Designing an antibody Fv against an actinomycete response regulator

A helix-borne tyrosine marks this site, lying beside a hydrophobic patch with acidic residues to one side and arginines to the other. The target comes from an Actinomycetes response regulator, of the family that pairs a CheY-like receiver domain with a winged-helix DNA-binding domain.

Target sequence: MHVLGELRVDTAARRVLLAGTEVVLTAKEFAVLEQLVVRAGEVVSKAEILEHVWDFAYEGDLDIVEVYVSALRRKLGAGLIGTVRGAGYRLERPEAAR

Starting antibody: VH: QVQLVQSGAEVKKPGSSVKVSCKASGGNFSLSLFGWVRQAPGQGLEWMGVIFGGLSFTDYPQRFQGRVTITADESTATAYMELRSLRSDDTAVYYCARKDLLSPSGISGFYWGQGTLVTVSS VL: DIQMTQSPSSLSASVGDRVTITCRASDMIVNKLNWYQHKPGEAPKLLIYSDSNLDTGVPSRFSGSGSGTDFTLTINNLQPEDFATYYCQQHSFSSSSFGGGTKVEIK

In silico complex, binder last:
Amino acid sequence: MHVLGELRVDTAARRVLLAGTEVVLTAKEFAVLEQLVVRAGEVVSKAEILEHVWDFAYEGDLDIVEVYVSALRRKLGAGLIGTVRGAGYRLERPEAAR
Amino acid sequence: QVQLVQSGAEVKKPGSSVKVSCKASGGNFSLSLFGWVRQAPGQGLEWMGVIFGGLSFTDYPQRFQGRVTITADESTATAYMELRSLRSDDTAVYYCARKDLLSPSGISGFYWGQGTLVTVSS
Amino acid sequence: DIQMTQSPSSLSASVGDRVTITCRASDMIVNKLNWYQHKPGEAPKLLIYSDSNLDTGVPSRFSGSGSGTDFTLTINNLQPEDFATYYCQQHSFSSSSFGGGTKVEIK
């Protein structure tokens, strides 16, 4: 269970709650969010997200990561996932988010 | 081999709407972006928005928010752009454009349909 | 919003010339810059993607260079079929815009 403010992410149950209400994510949306929450407070690169979430047998455009991050922001709030330009994405660590 | 075929030219009255279709063949529809671009007479290219086929997830520039709706139908491999409340300055050639995001051929830019002339006049 | 400033707006050149077209982005972009050729009555044609990669079937006399905010399309040994309007585009899912275009005309 990962907690960041009003966001609760249960990686074992693969469920997401925002302010007590379940948010339905696709499998890929959840997988992208998971990469960020398990490393909350760290910058995770687009290439690393692509490698972990999508089949390594594909040649992927990093834009697919941008699509999924945009979808997550729309579902979970625009301020939750930060962009670190040229480096990737970051969630604030739960203890640091105070 | 990827091809995009758009619906035919249309003549519309001010205040009406237009819906242009873009049929894709080849590639993987659900792993593609479908963008829409227009060119008014004597003007440059103008981005109107995009849909990702896999999520039916869209993004629009602010100037088109509320007037444009982009949709996709995976079962027919067809993307659509609807522009509402037409004005004479919406007269343009409308292009759909496709970009595959996850494919064996890798990264690319957009490949374009043949264009659809929409004329708005009374 | 990233604005693309393309220059010049037009130029005149002769067959065999080397021409250079520039685009400047209002903010840094990484591997997101495409170049297109557009002739009247035809669909735009992709030339260069991800700043400098030549699309399949595009002649090697075309090249893209630059990074960050400053990008260049170079056409060496200009051919009769190269007289067209050229556009740069920056593109990500949440941001896409075109330069104003550069019309390359015969001198």

Nothing here was measured: the structures are predictions, and every binding outcome is computed from them. Numbering is sequential along each chain rather than by an antibody scheme.

At the start, heavy-chain Phe52 and Leu55 meet that tyrosine, target Tyr68, while CDR-H3 lies against target Asp61, Asp63 and Ile64. Each candidate is compared with the working design, the best so far.

1. Q: What comes of heavy-chain Phe57→Leu and Ser103→Gly with light-chain Ser94→Glu? A: The candidate ranks better and becomes the working design. Leu57 keeps the ring's contacts with target Ser70, Ala71 and Arg74 and adds Val67. Glu94 hydrogen-bonds to target Ser70 and pairs its negative charge with Arg73. These gains plausibly outweigh the backbone hydrogen bond to target Glu59 lost at position 103.

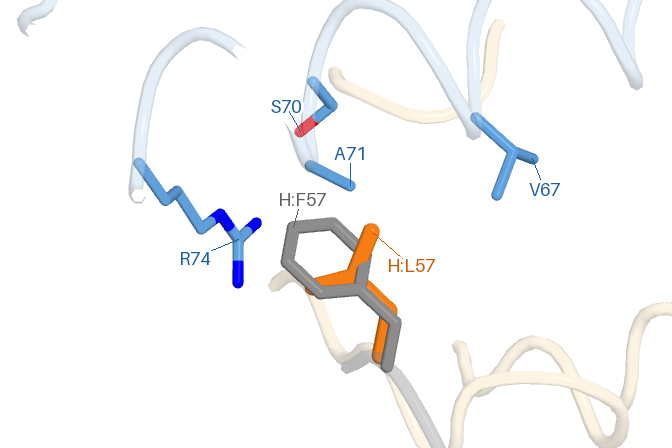
Heavy-chain Phe57→Leu is shown with the old side chain gray, the new one orange, and target Val67, Ser70, Ala71 and Arg74 blue. These views use one predicted model apiece and draw its polar contacts as dashes; the description keeps to bonds found in a majority of the models.

2. Q: How do heavy-chain Leu57→Val and Ile107→Ser fare with light-chain Ser52→Tyr? A: The ranking is about level, so the working design stays. The shorter valine loses target Ser70 and Arg74, and light-chain Glu94 also lets go of Ser70. Ser107 gains a hydrogen bond to target Asp61, perhaps compensating, while Tyr52 finds no lasting partner.

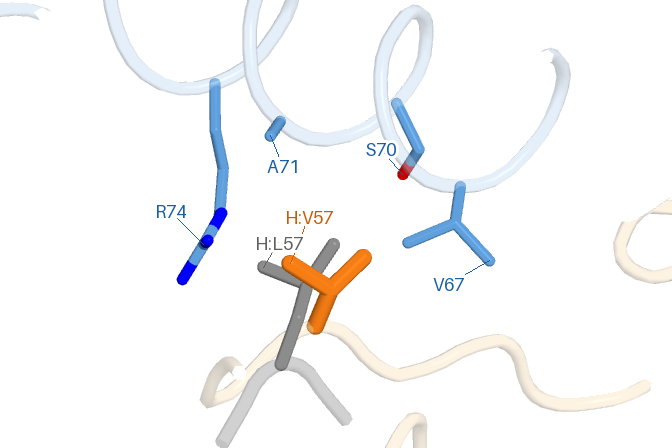
Heavy-chain Leu57→Val appears beside target Val67, Ser70, Ala71 and Arg74.

3. Q: What follows from heavy-chain Phe52→Gly and Leu57→Phe with light-chain Lys32→Arg? A: Predicted binding is much weaker. Glycine removes the CDR-H2 ring that covers target Ile64, Val67 and Tyr68, probably leaving hydrophobic surface exposed. Phe57 trades target Val67 and Ser70 for Lys75, and Arg32, though still positive, loses the salt bridge to target Glu66.

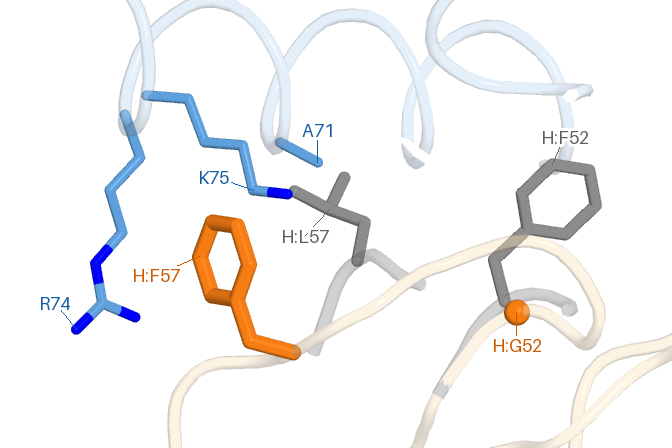
Heavy-chain Leu57→Phe and Phe52→Gly are drawn with target Ala71, Arg74 and Lys75, the old binder laid onto the new pose.

4. Q: Where do heavy-chain Leu31→Met, Leu57→Tyr and Ile107→Gly lead? A: Predicted binding is essentially unchanged, and none is kept. Met31 reaches target Ile64, and the Tyr57 hydroxyl offers a new polar group, with a hydrogen bond forming to target Glu29. However, position 57 gives up target Ser70 and Arg74, and CDR-H3 loses some packing on Asp63 and Ile64, so gains and losses may cancel. Position 107 remains peripheral.

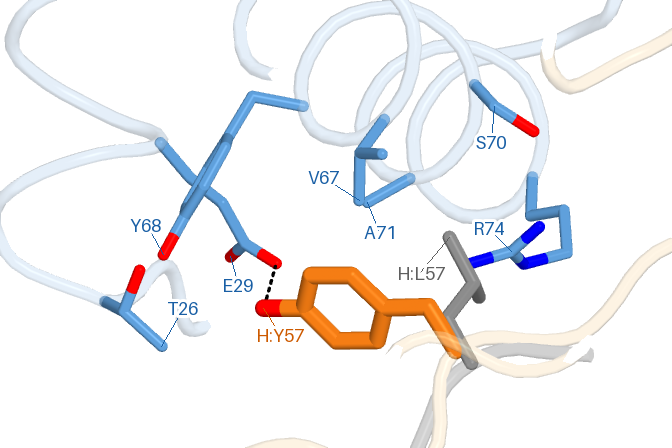
Heavy-chain Leu57→Tyr is shown among target Glu29, Val67, Ser70, Ala71 and Arg74.

5. Q: What happens with heavy-chain Thr58→Ile and Leu101→Gly plus light-chain Ser92→Met? A: The candidate ranks far worse. It cannot be placed reliably on the target, so its contacts are unknown. In the working design, Leu101 nestles against target Asp61, Asp63 and Ile64, Thr58 bonds through its backbone to target Arg74, and Ser92 is marginal. Glycine would remove the leucine's packing and loosen CDR-H3, making it a likely but unproven cause.

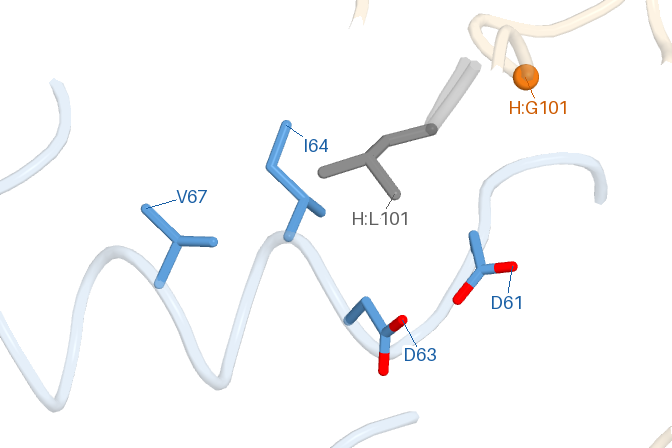
Heavy-chain Leu101→Gly is laid onto the earlier design's pose beside target Asp61, Asp63, Ile64 and Val67.

6. Q: How does a candidate with heavy-chain Leu31→Ile, Leu57→Phe and Lys99→Ile compare? A: It underperforms in silico. Uncharged Ile99 cannot replace the lysine's salt bridges to target Asp61 and Asp63, and the backbone bond from heavy-chain Leu101 to Asp61 disappears too. Phe57 loses target Val67. New packing of Ile31 on target Ile64 is apparently too little to compensate.

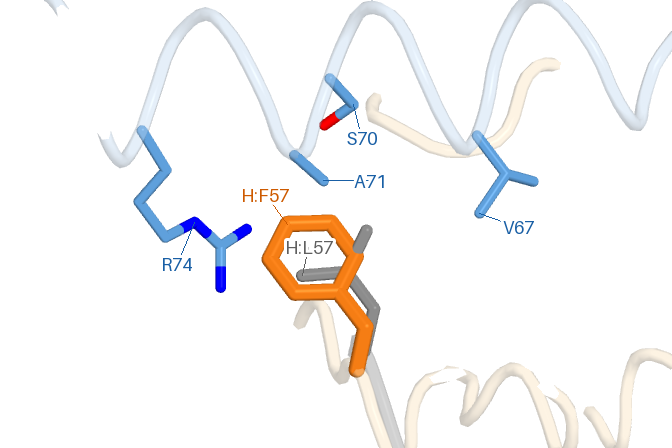
Heavy-chain Leu57→Phe sits beside target Val67, Ser70, Ala71 and Arg74.

7. Q: What do heavy-chain Leu55→Val, Lys99→Phe and Gly103→Met do? A: The modelled interface deteriorates. Val55 falls short of target Tyr68, and Met103 only grazes target Phe56. Phe99 touches target Asp61 but offers no countercharge, and heavy-chain Leu101 again loses its backbone bond. That recurrence suggests the lysine also helps seat CDR-H3 on the acidic patch.

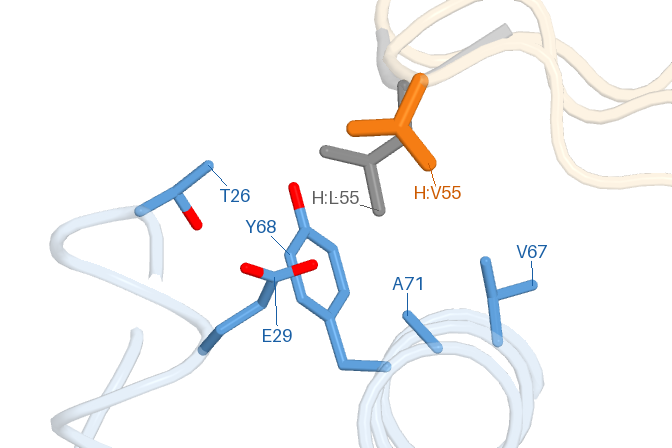
Heavy-chain Leu55→Val is drawn near target Thr26, Glu29, Val67, Tyr68 and Ala71.

8. Q: What is the effect of heavy-chain Leu57→Val and Asp59→Ser with light-chain Val30→Ile? A: The candidate is comparable by the score, and the working design stands. Val57 retains only target Ala71, Ser59 drops the salt bridge to target Arg74, and Ile30 makes no persistent contact. The contacts do not explain why these losses cost so little.

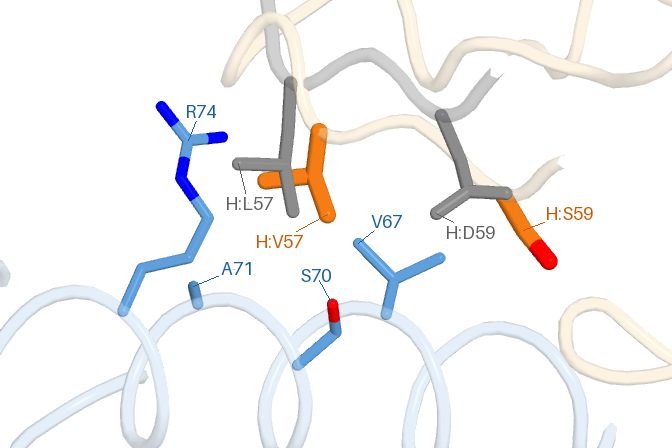
Heavy-chain Leu57→Val and Asp59→Ser appear with target Val67, Ser70, Ala71 and Arg74.

9. Q: How does heavy-chain Leu102→Ile fare with light-chain His91→Phe? A: The pair outperforms the working design in silico, and both are carried forward. Leu102 rests against target Phe56, Gly60 and Ile64, whereas Ile102 merely brushes target Tyr58, Glu59 and Gly60. Phe91, like the histidine, hardly meets target Asp63. The contacts do not account for the gain, which might arise from packing within the antibody.

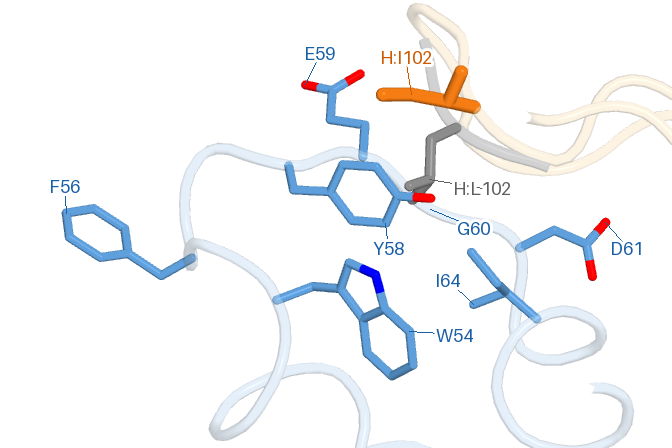
Heavy-chain Leu102→Ile is shown near target Phe56, Tyr58, Glu59, Gly60 and Ile64.

10. Q: What results from heavy-chain Gly53→Pro and Ser105→Gly with light-chain Val30→Phe? A: Predicted binding is stronger, and all three join the working design. In CDR-L1, valine only skims target Gly86, while Phe30 lies against both Arg85 and Gly86. A flat ring suits an arginine side chain and a glycine's exposed backbone. Neither heavy-chain position holds a target contact, but either could alter loop shape, so the credit cannot be assigned.

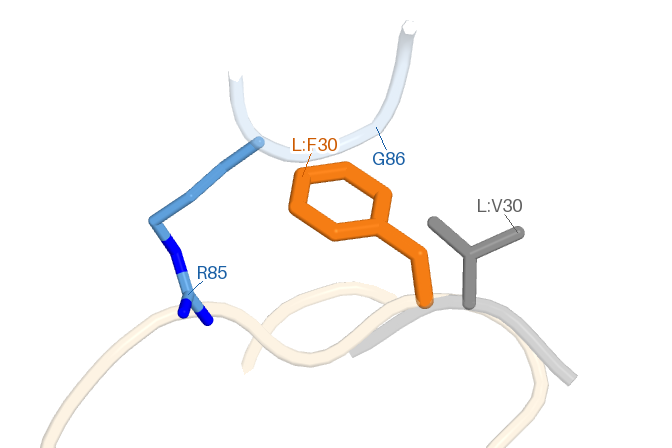
Light-chain Val30→Phe is drawn beside target Arg85 and Gly86.

11. Q: What about heavy-chain Lys99→Thr and Ile102→Leu with light-chain Phe30→Leu? A: This candidate is far inferior by the score. Thr99 forfeits the salt bridges to target Asp61 and Asp63, Leu30 loses target Gly86, and light-chain Lys32 leaves target Glu66 for Asp61. Leu102 exchanges target Phe56 for Trp54, Gly60 and Ile64, but broader packing seems a poor substitute for charge pairing.

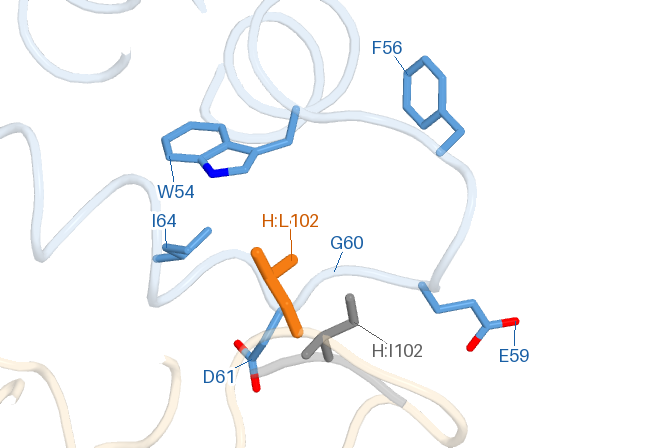
Heavy-chain Ile102→Leu appears among target Trp54, Phe56, Gly60 and Ile64.

12. Q: How do heavy-chain Leu55→Phe, Leu101→Ile and Gly106→Ala perform? A: They rank much worse. Phe55 spreads over target Val67, Tyr68 and Ala71, possibly displacing heavy-chain Phe52, which loses Tyr68. Ile101, branched nearer the backbone, loses its hydrogen bond and packing with target Asp61 and bonds to Tyr58 instead. Ala106 adds contact with target Gly60, but the rearrangement may cost more than such additions return.

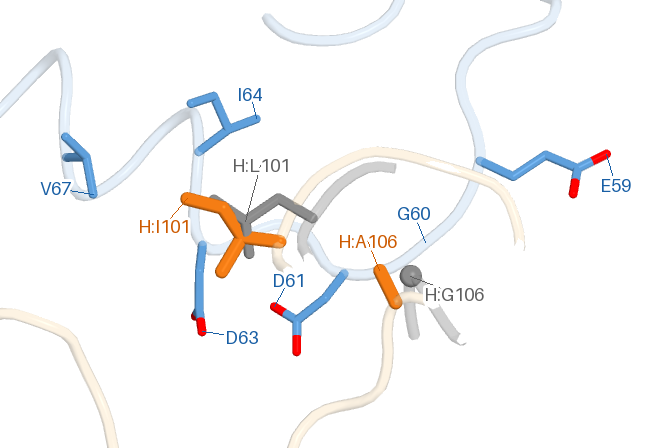
Heavy-chain Leu101→Ile and Gly106→Ala are shown with target Gly60, Asp61, Asp63 and Ile64.

13. Q: What follows from heavy-chain Leu55→Tyr with light-chain Phe30→His? A: The modelled interface deteriorates sharply. Tyr55 hydrogen-bonds to target Thr26 and Tyr68, yet heavy-chain Phe52, Leu57 and Leu101 each lose a packing partner, as though the larger residue shifts the fit. The smaller, more polar His30 no longer holds target Arg85 or Gly86.

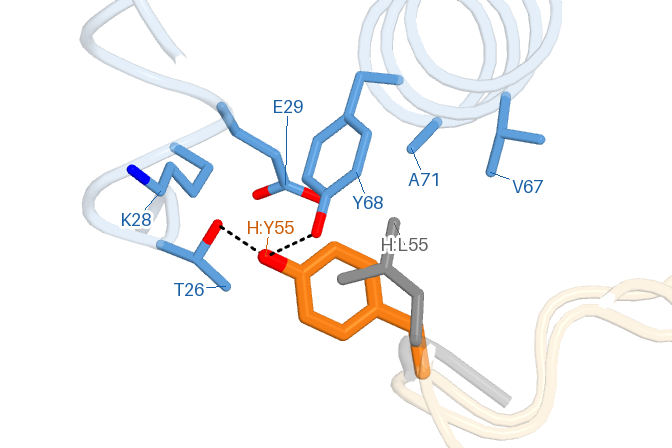
Heavy-chain Leu55→Tyr is drawn near target Thr26, Glu29 and Tyr68.

14. Q: Where do light-chain Asp27→Phe and Phe93→Leu lead? A: Predicted binding is weaker. Phe27 gains packing on target Arg85, but Leu93 in CDR-L3 keeps only target Val67 and loses Ser70. Heavy-chain Phe52 and Leu57 and light-chain Glu94 also shed helix contacts, suggesting that the ring at 93 supports its neighbours.

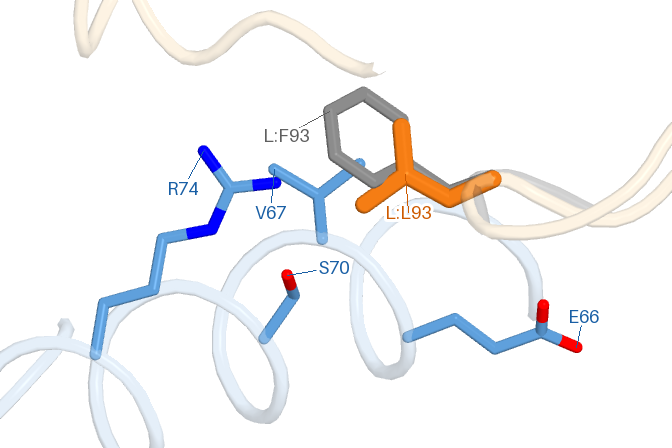
Light-chain Phe93→Leu sits beside target Glu66, Val67, Ser70 and Arg74.

15. Q: What happens with heavy-chain Leu57→Ser and Leu101→Asn plus light-chain Phe30→Tyr? A: The candidate ranks worse. Ser57 swaps broad helix packing for a hydrogen bond to target Arg74, and Asn101 disengages from target Asp61, Asp63 and Ile64. Tyr30 preserves the phenylalanine's contacts, so the polar replacements of the leucines are the likelier cause.

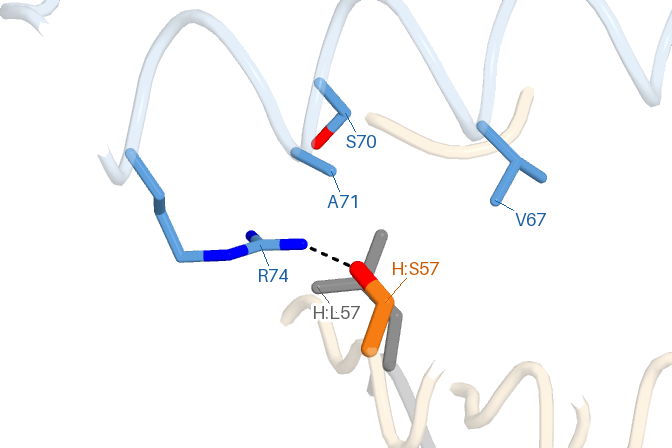
Heavy-chain Leu57→Ser appears with target Val67, Ser70, Ala71 and Arg74.

16. Q: What comes of heavy-chain Phe52→Trp, Leu55→Met and Ser108→Arg? A: In silico, the candidate underperforms by a wide margin. Trp52 loses target Ile64 despite its size, and Met55 leaves target Tyr68 for Glu29 and Ala71, which suggests that shape matters beyond hydrophobicity. Arg108, like the serine, scarcely reaches target Asp61 and forms no salt bridge.

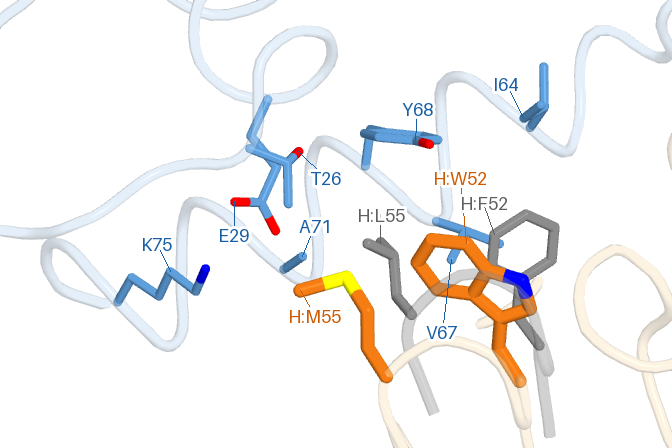
Heavy-chain Leu55→Met and Phe52→Trp are shown among target Glu29, Ile64, Val67, Tyr68 and Ala71.

17. Q: How does heavy-chain Gly103→Ser fare with light-chain Lys32→Arg and Glu94→Asp? A: By the score, the result is inferior. Ser103 regains its backbone bond to target Glu59, but Arg32 loses the lysine's salt bridges to target Asp63 and Glu66, perhaps because its broader tip fits poorly. The shorter Asp94 keeps the hydrogen bond to target Ser70 without the packing.

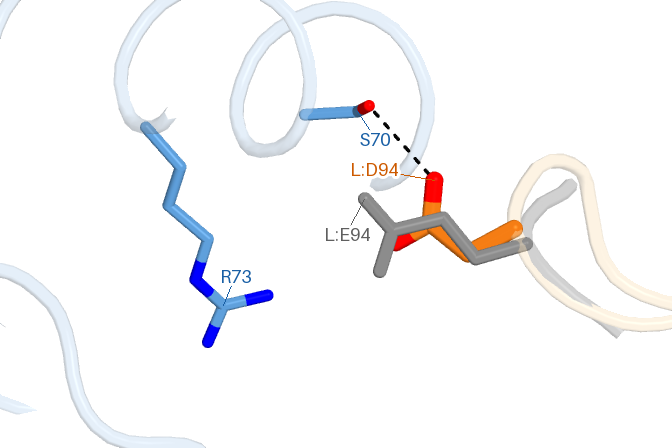
Light-chain Glu94→Asp is drawn beside target Ser70 and Arg73.

18. Q: What do heavy-chain Phe52→Ile and Leu57→Tyr do with light-chain Ser92→Lys? A: Predicted binding is far weaker, and no dependable arrangement of the complex emerges. Tyr57 is tolerated in candidate 4, so suspicion falls on removing the ring over target Ile64, Val67 and Tyr68, or on crowding from a lysine where serine only approaches target Glu66.

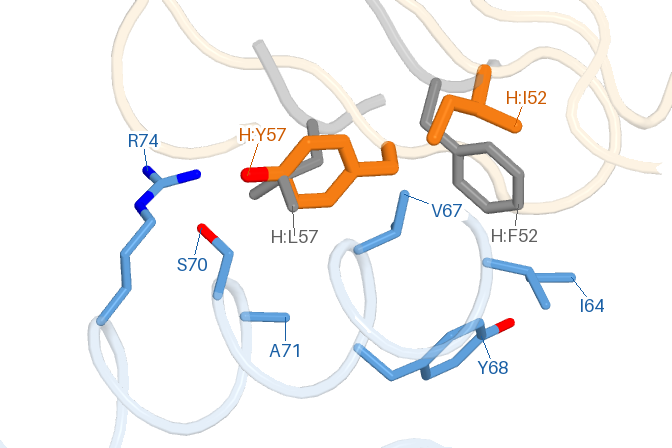
Heavy-chain Leu57→Tyr and Phe52→Ile appear with target Ile64, Val67, Tyr68, Ser70, Ala71 and Arg74.

The best design overall is candidate 10, which ranks far better than the start and has a confidently predicted interface. It carries heavy-chain Gly53→Pro, Phe57→Leu, Leu102→Ile, Ser103→Gly and Ser105→Gly, with light-chain Val30→Phe, His91→Phe and Ser94→Glu.

Final antibody: VH: QVQLVQSGAEVKKPGSSVKVSCKASGGNFSLSLFGWVRQAPGQGLEWMGVIFPGLSLTDYPQRFQGRVTITADESTATAYMELRSLRSDDTAVYYCARKDLIGPGGISGFYWGQGTLVTVSS VL: DIQMTQSPSSLSASVGDRVTITCRASDMIFNKLNWYQHKPGEAPKLLIYSDSNLDTGVPSRFSGSGSGTDFTLTINNLQPEDFATYYCQQFSFESSSFGGGTKVEIK

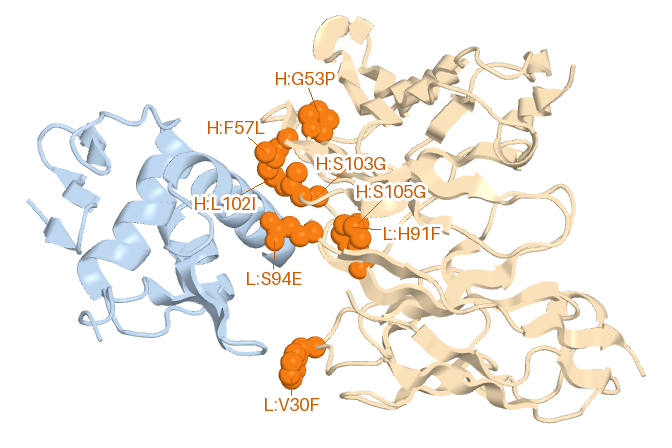
The whole final complex shows the target pale blue, the binder pale orange, and side chains that differ from the start as orange spheres.

Because replacements always come in groups, the preferences of single positions are inferences. On the target helix from Ile64 to Arg74, the predictions favor a closely fitted hydrophobic cover: phenylalanine at heavy-chain 52 and light-chain 93, and leucine at heavy-chain 55 and 57. Position 57 appears the most forgiving, accepting valine or tyrosine in candidates that rank about level.

At the target's acidic patch, they favor heavy-chain Lys99 against Asp61 and Asp63, light-chain Lys32 against Asp63 and Glu66, and heavy-chain Leu101 packing alongside with its backbone bonded to Asp61. At the edges, they favor light-chain Glu94 at target Ser70 and light-chain Phe30 over target Arg85 and Gly86.

The predictions disfavor removing the charge at heavy-chain 99, putting arginine at light-chain 32, and reshaping heavy-chain 52, 55 or 101, even where the replacement brings a new contact or hydrogen bond.